Q: Which surface of the target does this nanobody cover? The target is an ESAT-6-like protein from Bacillota, or possibly one domain of it.

Target sequence: MGLLKFDFNKANAQIQELEEIASEIDQLAATDYENLMQQMRSAWKGSAADAYIRKASQVQERIKNTSRDIKKTSEVYANAVKRVQAAEEKVKEIAKGKS

Starting nanobody: DVQLVESGGGLVQAGGSLGLSCAASGTNSKIEHVGWYRQAPGKQREMVATSSKSGKIKYADSAKGRFTISRDNAKNTVYLQMNSLKPEDTAVYYCNYQVLNEEVDFENYWGQGTQVTVSS

Backbone model:
Amino acid sequence: MGLLKFDFNKANAQIQELEEIASEIDQLAATDYENLMQQMRSAWKGSAADAYIRKASQVQERIKNTSRDIKKTSEVYANAVKRVQAAEEKVKEIAKGKS
Amino acid sequence: DVQLVESGGGLVQAGGSLGLSCAASGTNSKIEHVGWYRQAPGKQREMVATSSKSGKIKYADSAKGRFTISRDNAKNTVYLQMNSLKPEDTAVYYCNYQVLNEEVDFENYWGQGTQVTVSS
Repeated sequence: MGLLKFDFNKANAQIQELEEIASEIDQLAATDYENLMQQMRSAWKGSAADAYIRKASQVQERIKNTSRDIKKTSEVYANAVKRVQAAEEKVKEIAKGKS
Repeated sequence: DVQLVESGGGLVQAGGSLGLSCAASGTNSKIEHVGWYRQAPGKQREMVATSSKSGKIKYADSAKGRFTISRDNAKNTVYLQMNSLKPEDTAVYYCNYQVLNEEVDFENYWGQGTQVTVSS
């Protein structure tokens, strides 16, 4: 029986990358996309403009939800890595204490 | 509630320097992405400088080589050092903070703005 060969450095780097991606997706919604919506609000008026802006706001919320889901995935991954690390340490201690 | 306070704006002669700061209060949550934006009269708000969660810095072409963004996470403060100022830099400058709340909820806050006026 061999120890599980798990690359904790690579896994932690992937978690950090997911967190960076989530942060950047949220920033897209809060800055670039919001600026576009403000330009549209100032550029035209009327019921057609209001309907379009309402749909654009729904897209903005979907972008924010995507960011949140990616952040949740990074948390699930981080917790899984912690569990693997704890299990590997326990196996190493048992192997050292016994044959 | 998070409150952002910009300071350091004012009137300066062309070629001069100003340092802006933006302090966040009302939270000890993680400060993730931060940035400085500006809006001149009759123009849309534009990015000036940003610093990502990982410390990746971006500058607008108009700011490169003259402006420097930095942050002090212990003080929840972001800075913009502006050198070699030109009349074209005249605008209201806004800070933007992305805060991570409850580990998964990003919230974005904007300051009220500080006026920078560069005279020729």

A: It covers two helical stretches, one largely acidic, from E19 to Q39, and one largely basic, from K64 to E75. Numbering is sequential along each chain and follows no antibody scheme. Every structure and binding effect described here is a computed prediction, not a measurement. Each mutant is built on and compared with the reference, the best design so far, initially the starting nanobody.

Q: What does F106->P do in the binder's CDR3?

A: Predicted binding is much weaker. The phenylalanine lies against target A22, S23, D26 and K71, spanning both stretches, while the mutant has no reliable bound arrangement. Proline removes the aromatic ring and may also distort the loop.

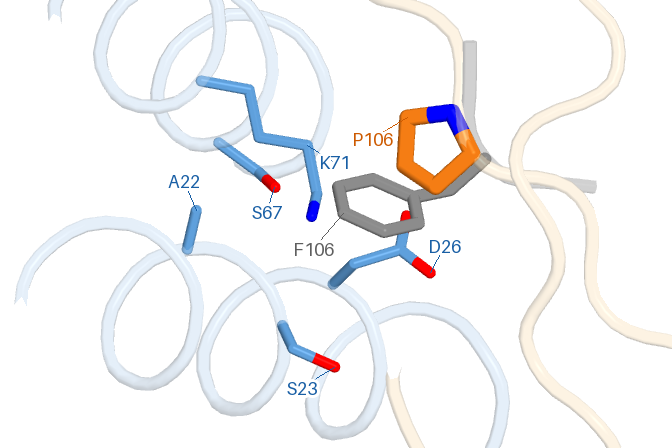
F106->P beside target A22, S23, D26 and K71, with the old side chain gray, the new one orange and target residues blue. Each close-up shows one of several predicted models, with close polar atoms joined by dashes; only those that persist from model to model count as bonds in the text.

Q: And N108->V, further along that loop?

A: Predicted binding is essentially unchanged. Valine keeps the contact with target A30 but gives up asparagine's hydrogen bonds to D26 and Q27, which suggests those bonds are dispensable.

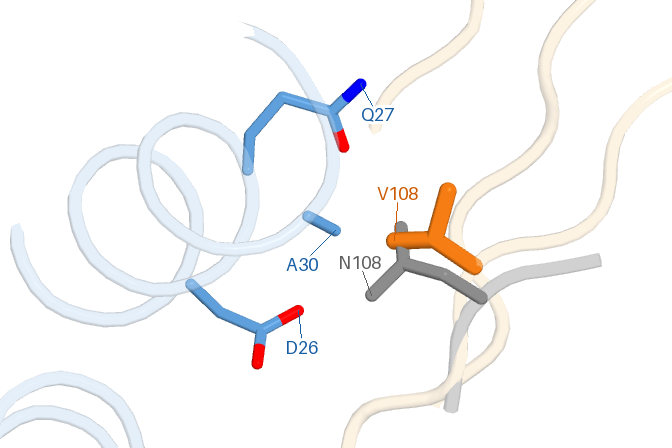
N108->V near target D26, Q27 and A30.

Q: How does S52->L + K56->T + F106->Y fare?

A: It has weaker predicted binding. In CDR2, leucine touches target E20 without serine's hydrogen bond, and threonine trades lysine's salt bridge with target E24 for a hydrogen bond to E20. Tyrosine keeps the ring's partners. New links from binder Y37 and K58 to target Q27 and E24 apparently fail to compensate, though no single substitution can be blamed.

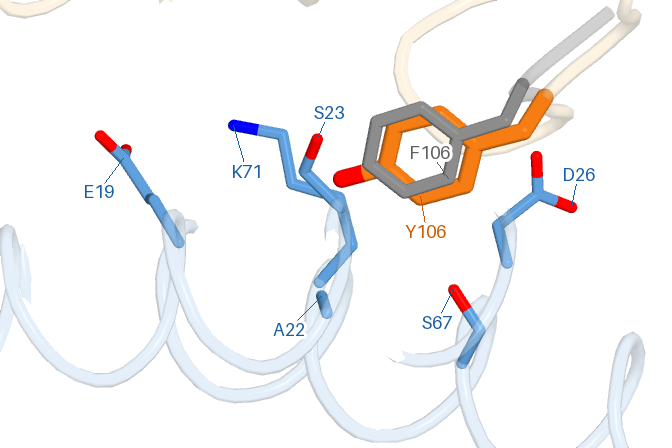
F106->Y among target A22, S23, D26 and K71.

Q: What about N96->T, at the base of CDR3?

A: Predicted binding stays about level. Threonine loses the hydrogen bond to target Q27 and makes no lasting contact, so that bond seems to contribute little.

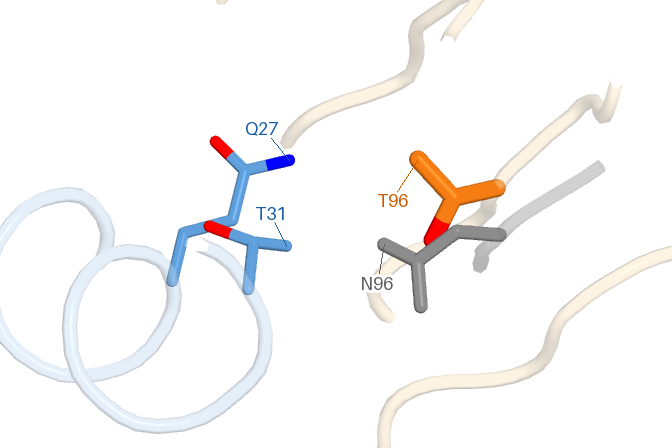
N96->T with target Q27 and T31.

Q: What happens with K56->L + N96->R + N108->D?

A: Binding is predicted to be far weaker. The old residues supply a salt bridge to target E24 and hydrogen bonds to D26 and Q27; the mutant cannot be placed with confidence. Aspartate might repel target D26 and arginine might crowd Q27, but the effects are not separated.

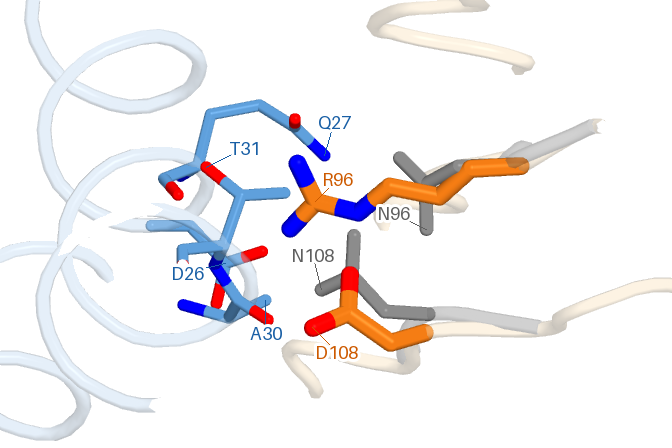
N108->D + N96->R, overlaid on the reference pose, near target D26, Q27, A30 and T31.

Q: And F106->G?

A: This makes predicted binding much weaker. Glycine has no side chain to replace the ring against target A22, S23, D26 and K71, and no dependable complex emerges. Together with proline, it suggests that the ring anchors the loop.

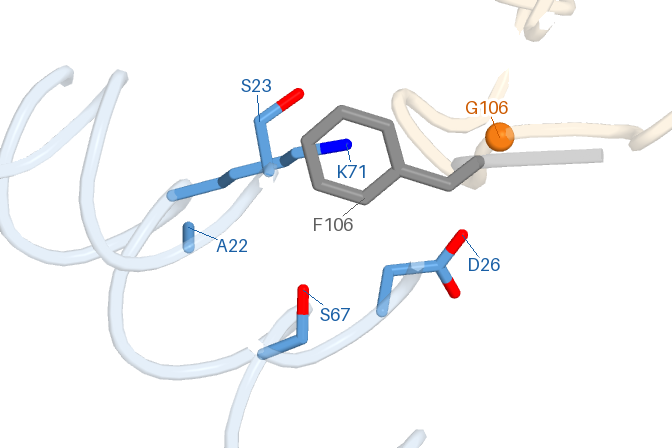
F106->G beside target A22, S23, D26 and K71.

Q: What comes of H33->N + K53->E + N96->G?

A: Predicted binding weakens. Asparagine in CDR1 still touches target Q27, but glycine loses the hydrogen bond to it. Binder K53 only grazes target E19 and E20, and glutamate makes no stable contact there. Charge repulsion is one possible contributor.

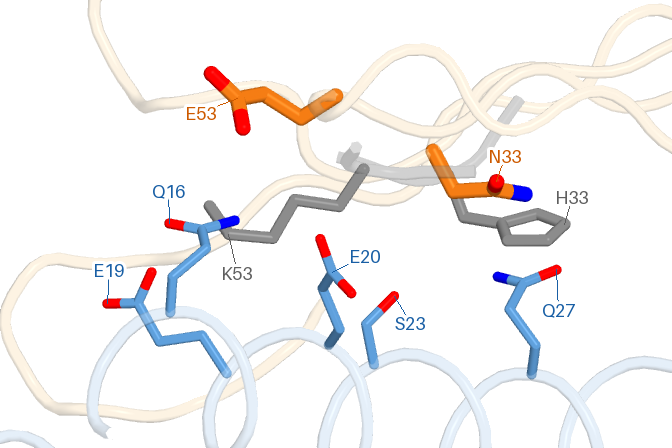
H33->N + K53->E with target E19, E20, S23 and Q27.

Q: What about K53->F alone?

A: Here too, predicted binding is weaker. Phenylalanine finds no steady partner, although binder K30 gains a salt bridge to target E19. The contacts explain little; perhaps a positive charge helps near these acids even without close contact.

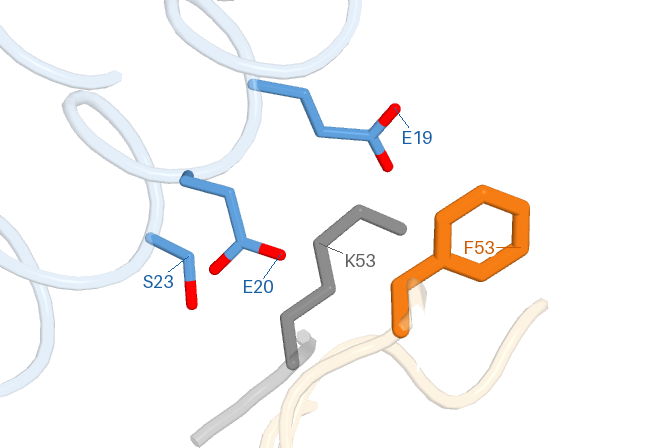
K53->F near target E19, E20 and S23.

Q: How does E32->Y + Q98->S + L100->Q compare?

A: The prediction is weaker binding, with an uncertain placement. In the reference, binder E32 just brushes target S23, Q98 hydrogen-bonds to target S23 and D26, and L100 rests against target K71. Serine may be too short to replace glutamine, but any of the three could contribute.

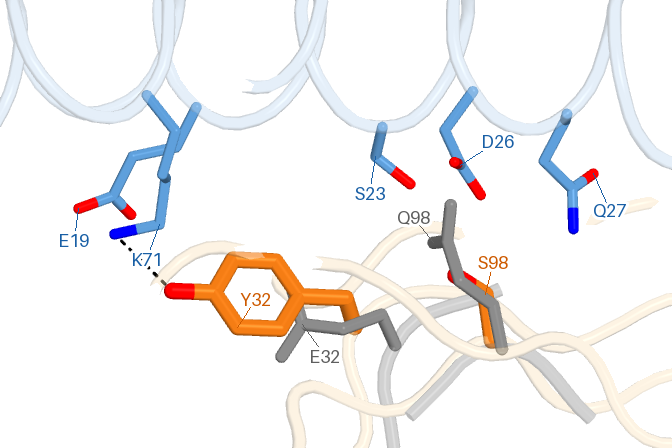
Q98->S + E32->Y with target E19, S23, D26 and Q27.

Q: And H33->I + V104->F + F106->Y?

A: Predicted binding becomes far weaker. The histidine normally touches target Q27, the valine K71 and K72, and the phenylalanine the patch around S23. Without a trustworthy arrangement for the mutant, the cause stays unresolved.

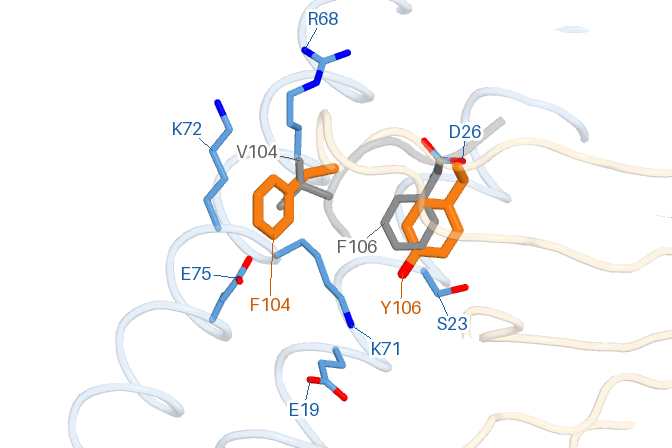
F106->Y + V104->F near target S23, D26, K71, K72 and E75.

Q: What does N108->Y do?

A: It leaves predicted binding much the same. Tyrosine lies against target D26, Q27 and A30 and hydrogen-bonds to the first two, including their backbone. However, binder N96 loses its bond to target Q27, and binder Q98 its bonds to the target's S23 and D26 side chains. Gains and losses may cancel.

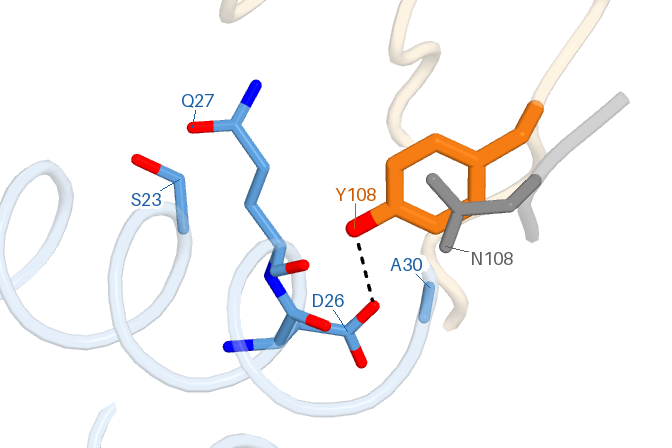
N108->Y beside target S23, D26, Q27 and A30.

Q: What about E32->M in CDR1?

A: Predicted binding is stronger, and this mutant becomes the reference. Where glutamate hardly reaches target S23, methionine settles against both E19 and S23. A flexible, uncharged chain plausibly suits this acidic surface better. Binder K30 also gains a salt bridge to target E19, and binder H33 a hydrogen bond to target S23.

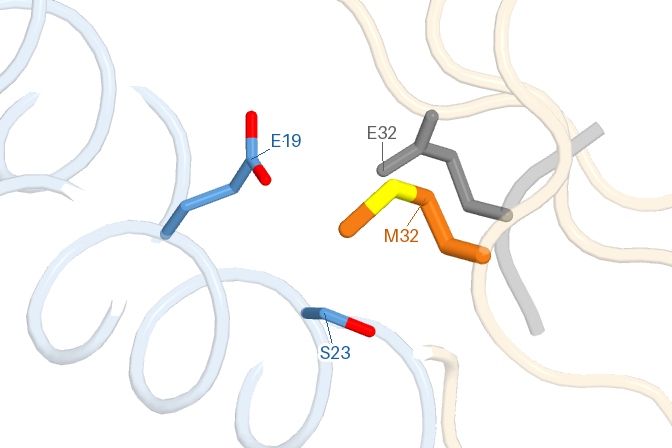
E32->M with target E19 and S23.

Q: With M32 in place, what does Q98->S do?

A: Much weaker binding is predicted. Serine retains contact with target Q27 but loses glutamine's hydrogen bonds to D26 and to the side chain and backbone of S23. Binder E103 also loses its contacts with target K71 and E75. Glutamine's reach appears important for seating CDR3.

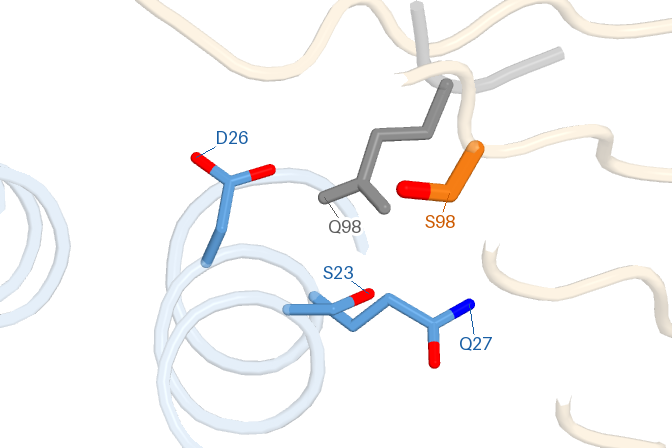
Q98->S beside target S23, D26 and Q27.

Q: And M32->Y + N96->H + N108->E?

A: This mutant's predicted binding is far weaker, and its position on the target is unclear. The replaced residues contact target E19, S23, D26, Q27 and A30. Tyrosine may fit less easily than methionine, and glutamate may repel target D26, but neither idea is tested alone.

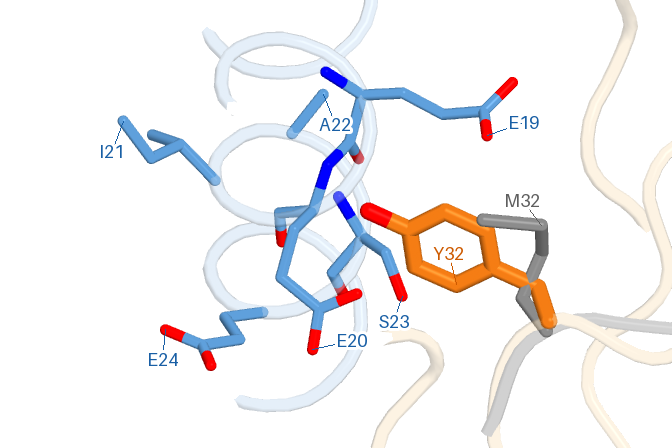
M32->Y, overlaid on the reference pose, near target E19, E20 and S23.

Q: How does S54->D + E103->D + D105->N turn out?

A: Predicted binding weakens sharply. At binder position 54, a hydrogen bond to target E20 gives way to two neighbouring negative charges. Position 103 loses its backbone bond to target K71, and position 105 its salt bridge to target R68; both now only skim R68. The cost could come from either loop.

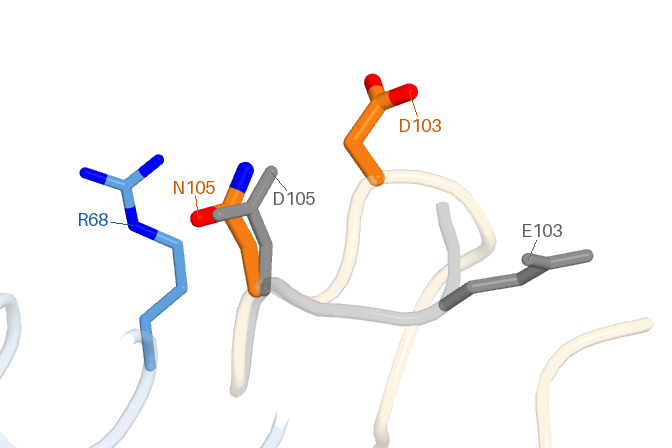
E103->D + D105->N near target R68, with the reference binder overlaid on the mutant's pose.

Q: What about N108->H?

A: It strengthens predicted binding and joins M32 in the reference. Histidine keeps the hydrogen bond to target D26 and the contact with A30, and rests against Q27 instead of bonding to it. Binder framework residues Y37 and Q44 gain bonds to target Q27 and S42, while binder E103 loses its contacts. The smaller ring may add packing without disturbing neighbouring bonds as tyrosine does.

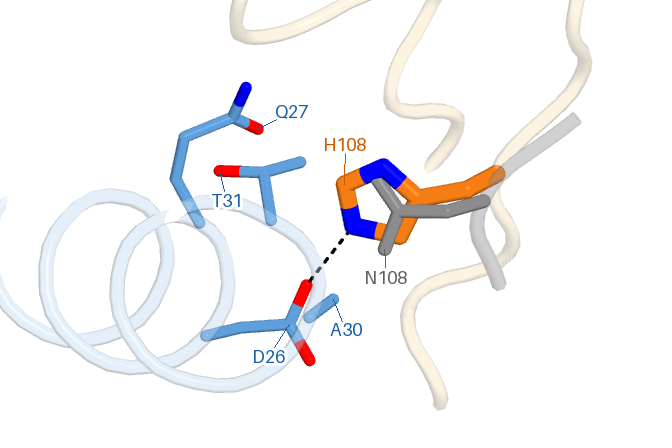
N108->H among target D26, Q27, A30 and T31.

Q: What happens with N101->D + V104->F + D105->Y?

A: Predicted binding is stronger, so all three enter the reference. Phenylalanine extends valine's contacts with target K71 and K72 to E75. Tyrosine replaces the salt bridge to target R68 with a hydrogen bond and packing, and binder E103 gains a backbone bond to that arginine. Position 101 has no steady contact before or after. Rings can lie along lysine and arginine chains, a plausible explanation, but the credit belongs to the set.

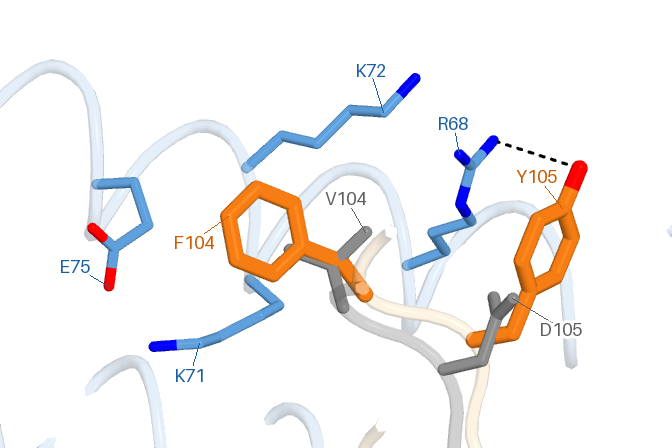
V104->F + D105->Y with target R68, K71, K72 and E75.

Q: And K53->R?

A: There is no appreciable change in predicted binding. In this reference, lysine forms a salt bridge with target E19, whereas arginine only grazes E19 and E20. Keeping the positive charge may matter more than that particular bridge.

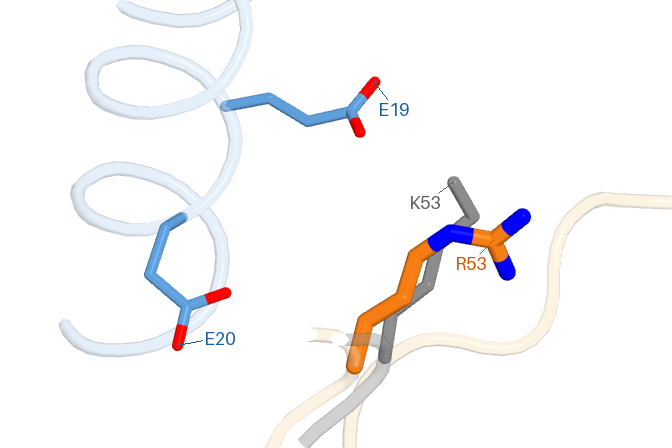
K53->R near target E19 and E20.

Q: How does H33->Y + S54->N + F106->E fare?

A: Predicted binding comes out weaker. Tyrosine hydrogen-bonds to target E24 rather than S23, and asparagine keeps the bond to target E20. Glutamate bonds to target S23 and pairs with K71, but loses the ring's contacts with A22 and S67 and sits near acidic D26. That exchange may be costly, although the other substitutions could share responsibility.

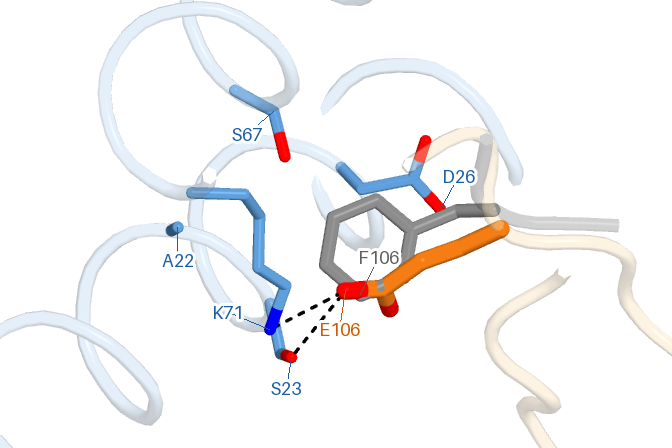
F106->E among target A22, S23, D26, S67 and K71.

Q: Which design is best overall?

A: The one carrying E32->M + N101->D + V104->F + D105->Y + N108->H. Its predicted binding is far stronger than the starting nanobody's, and its interface is modelled with confidence.

Its sequence: DVQLVESGGGLVQAGGSLGLSCAASGTNSKIMHVGWYRQAPGKQREMVATSSKSGKIKYADSAKGRFTISRDNAKNTVYLQMNSLKPEDTAVYYCNYQVLDEEFYFEHYWGQGTQVTVSS

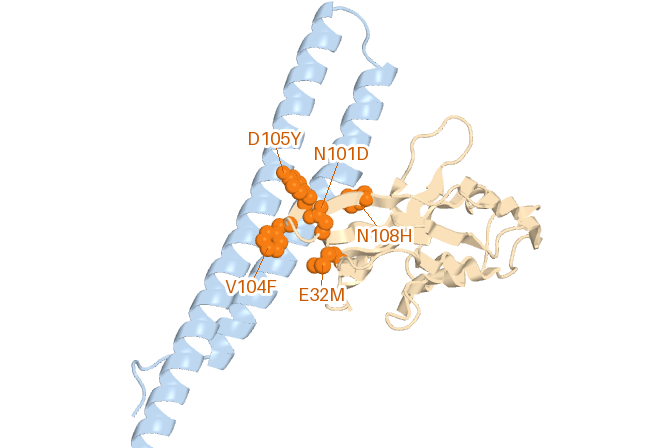
The whole final complex, with the target pale blue, the binder pale orange and side chains that differ from the start as orange spheres.

Q: What does this target want from a binder?

A: The predictions favor a core of binder F106 and Q98: an aromatic ring spanning the helical stretches, and a long amide bonding to target S23 and D26. Around it, they favor methionine at binder position 32, against target E19 and S23, and histidine at 108, where valine and tyrosine bring no gain. Rings at 104 and 105 appear to suit the target's R68, K71 and K72 patch, with support only as a pair alongside N101->D.

In CDR2, they favor a positive charge at 53 and, less certainly, serines at 52 and 54 and lysine at 56, facing the target's glutamates. Position 96 tolerates threonine. They disfavor removing the ring at 106 or shortening 98 to serine. Every mutant placing an acid at 53, 54, 106 or 108, near target E19, E20 or D26, also has weaker predicted binding, though each carries other substitutions too.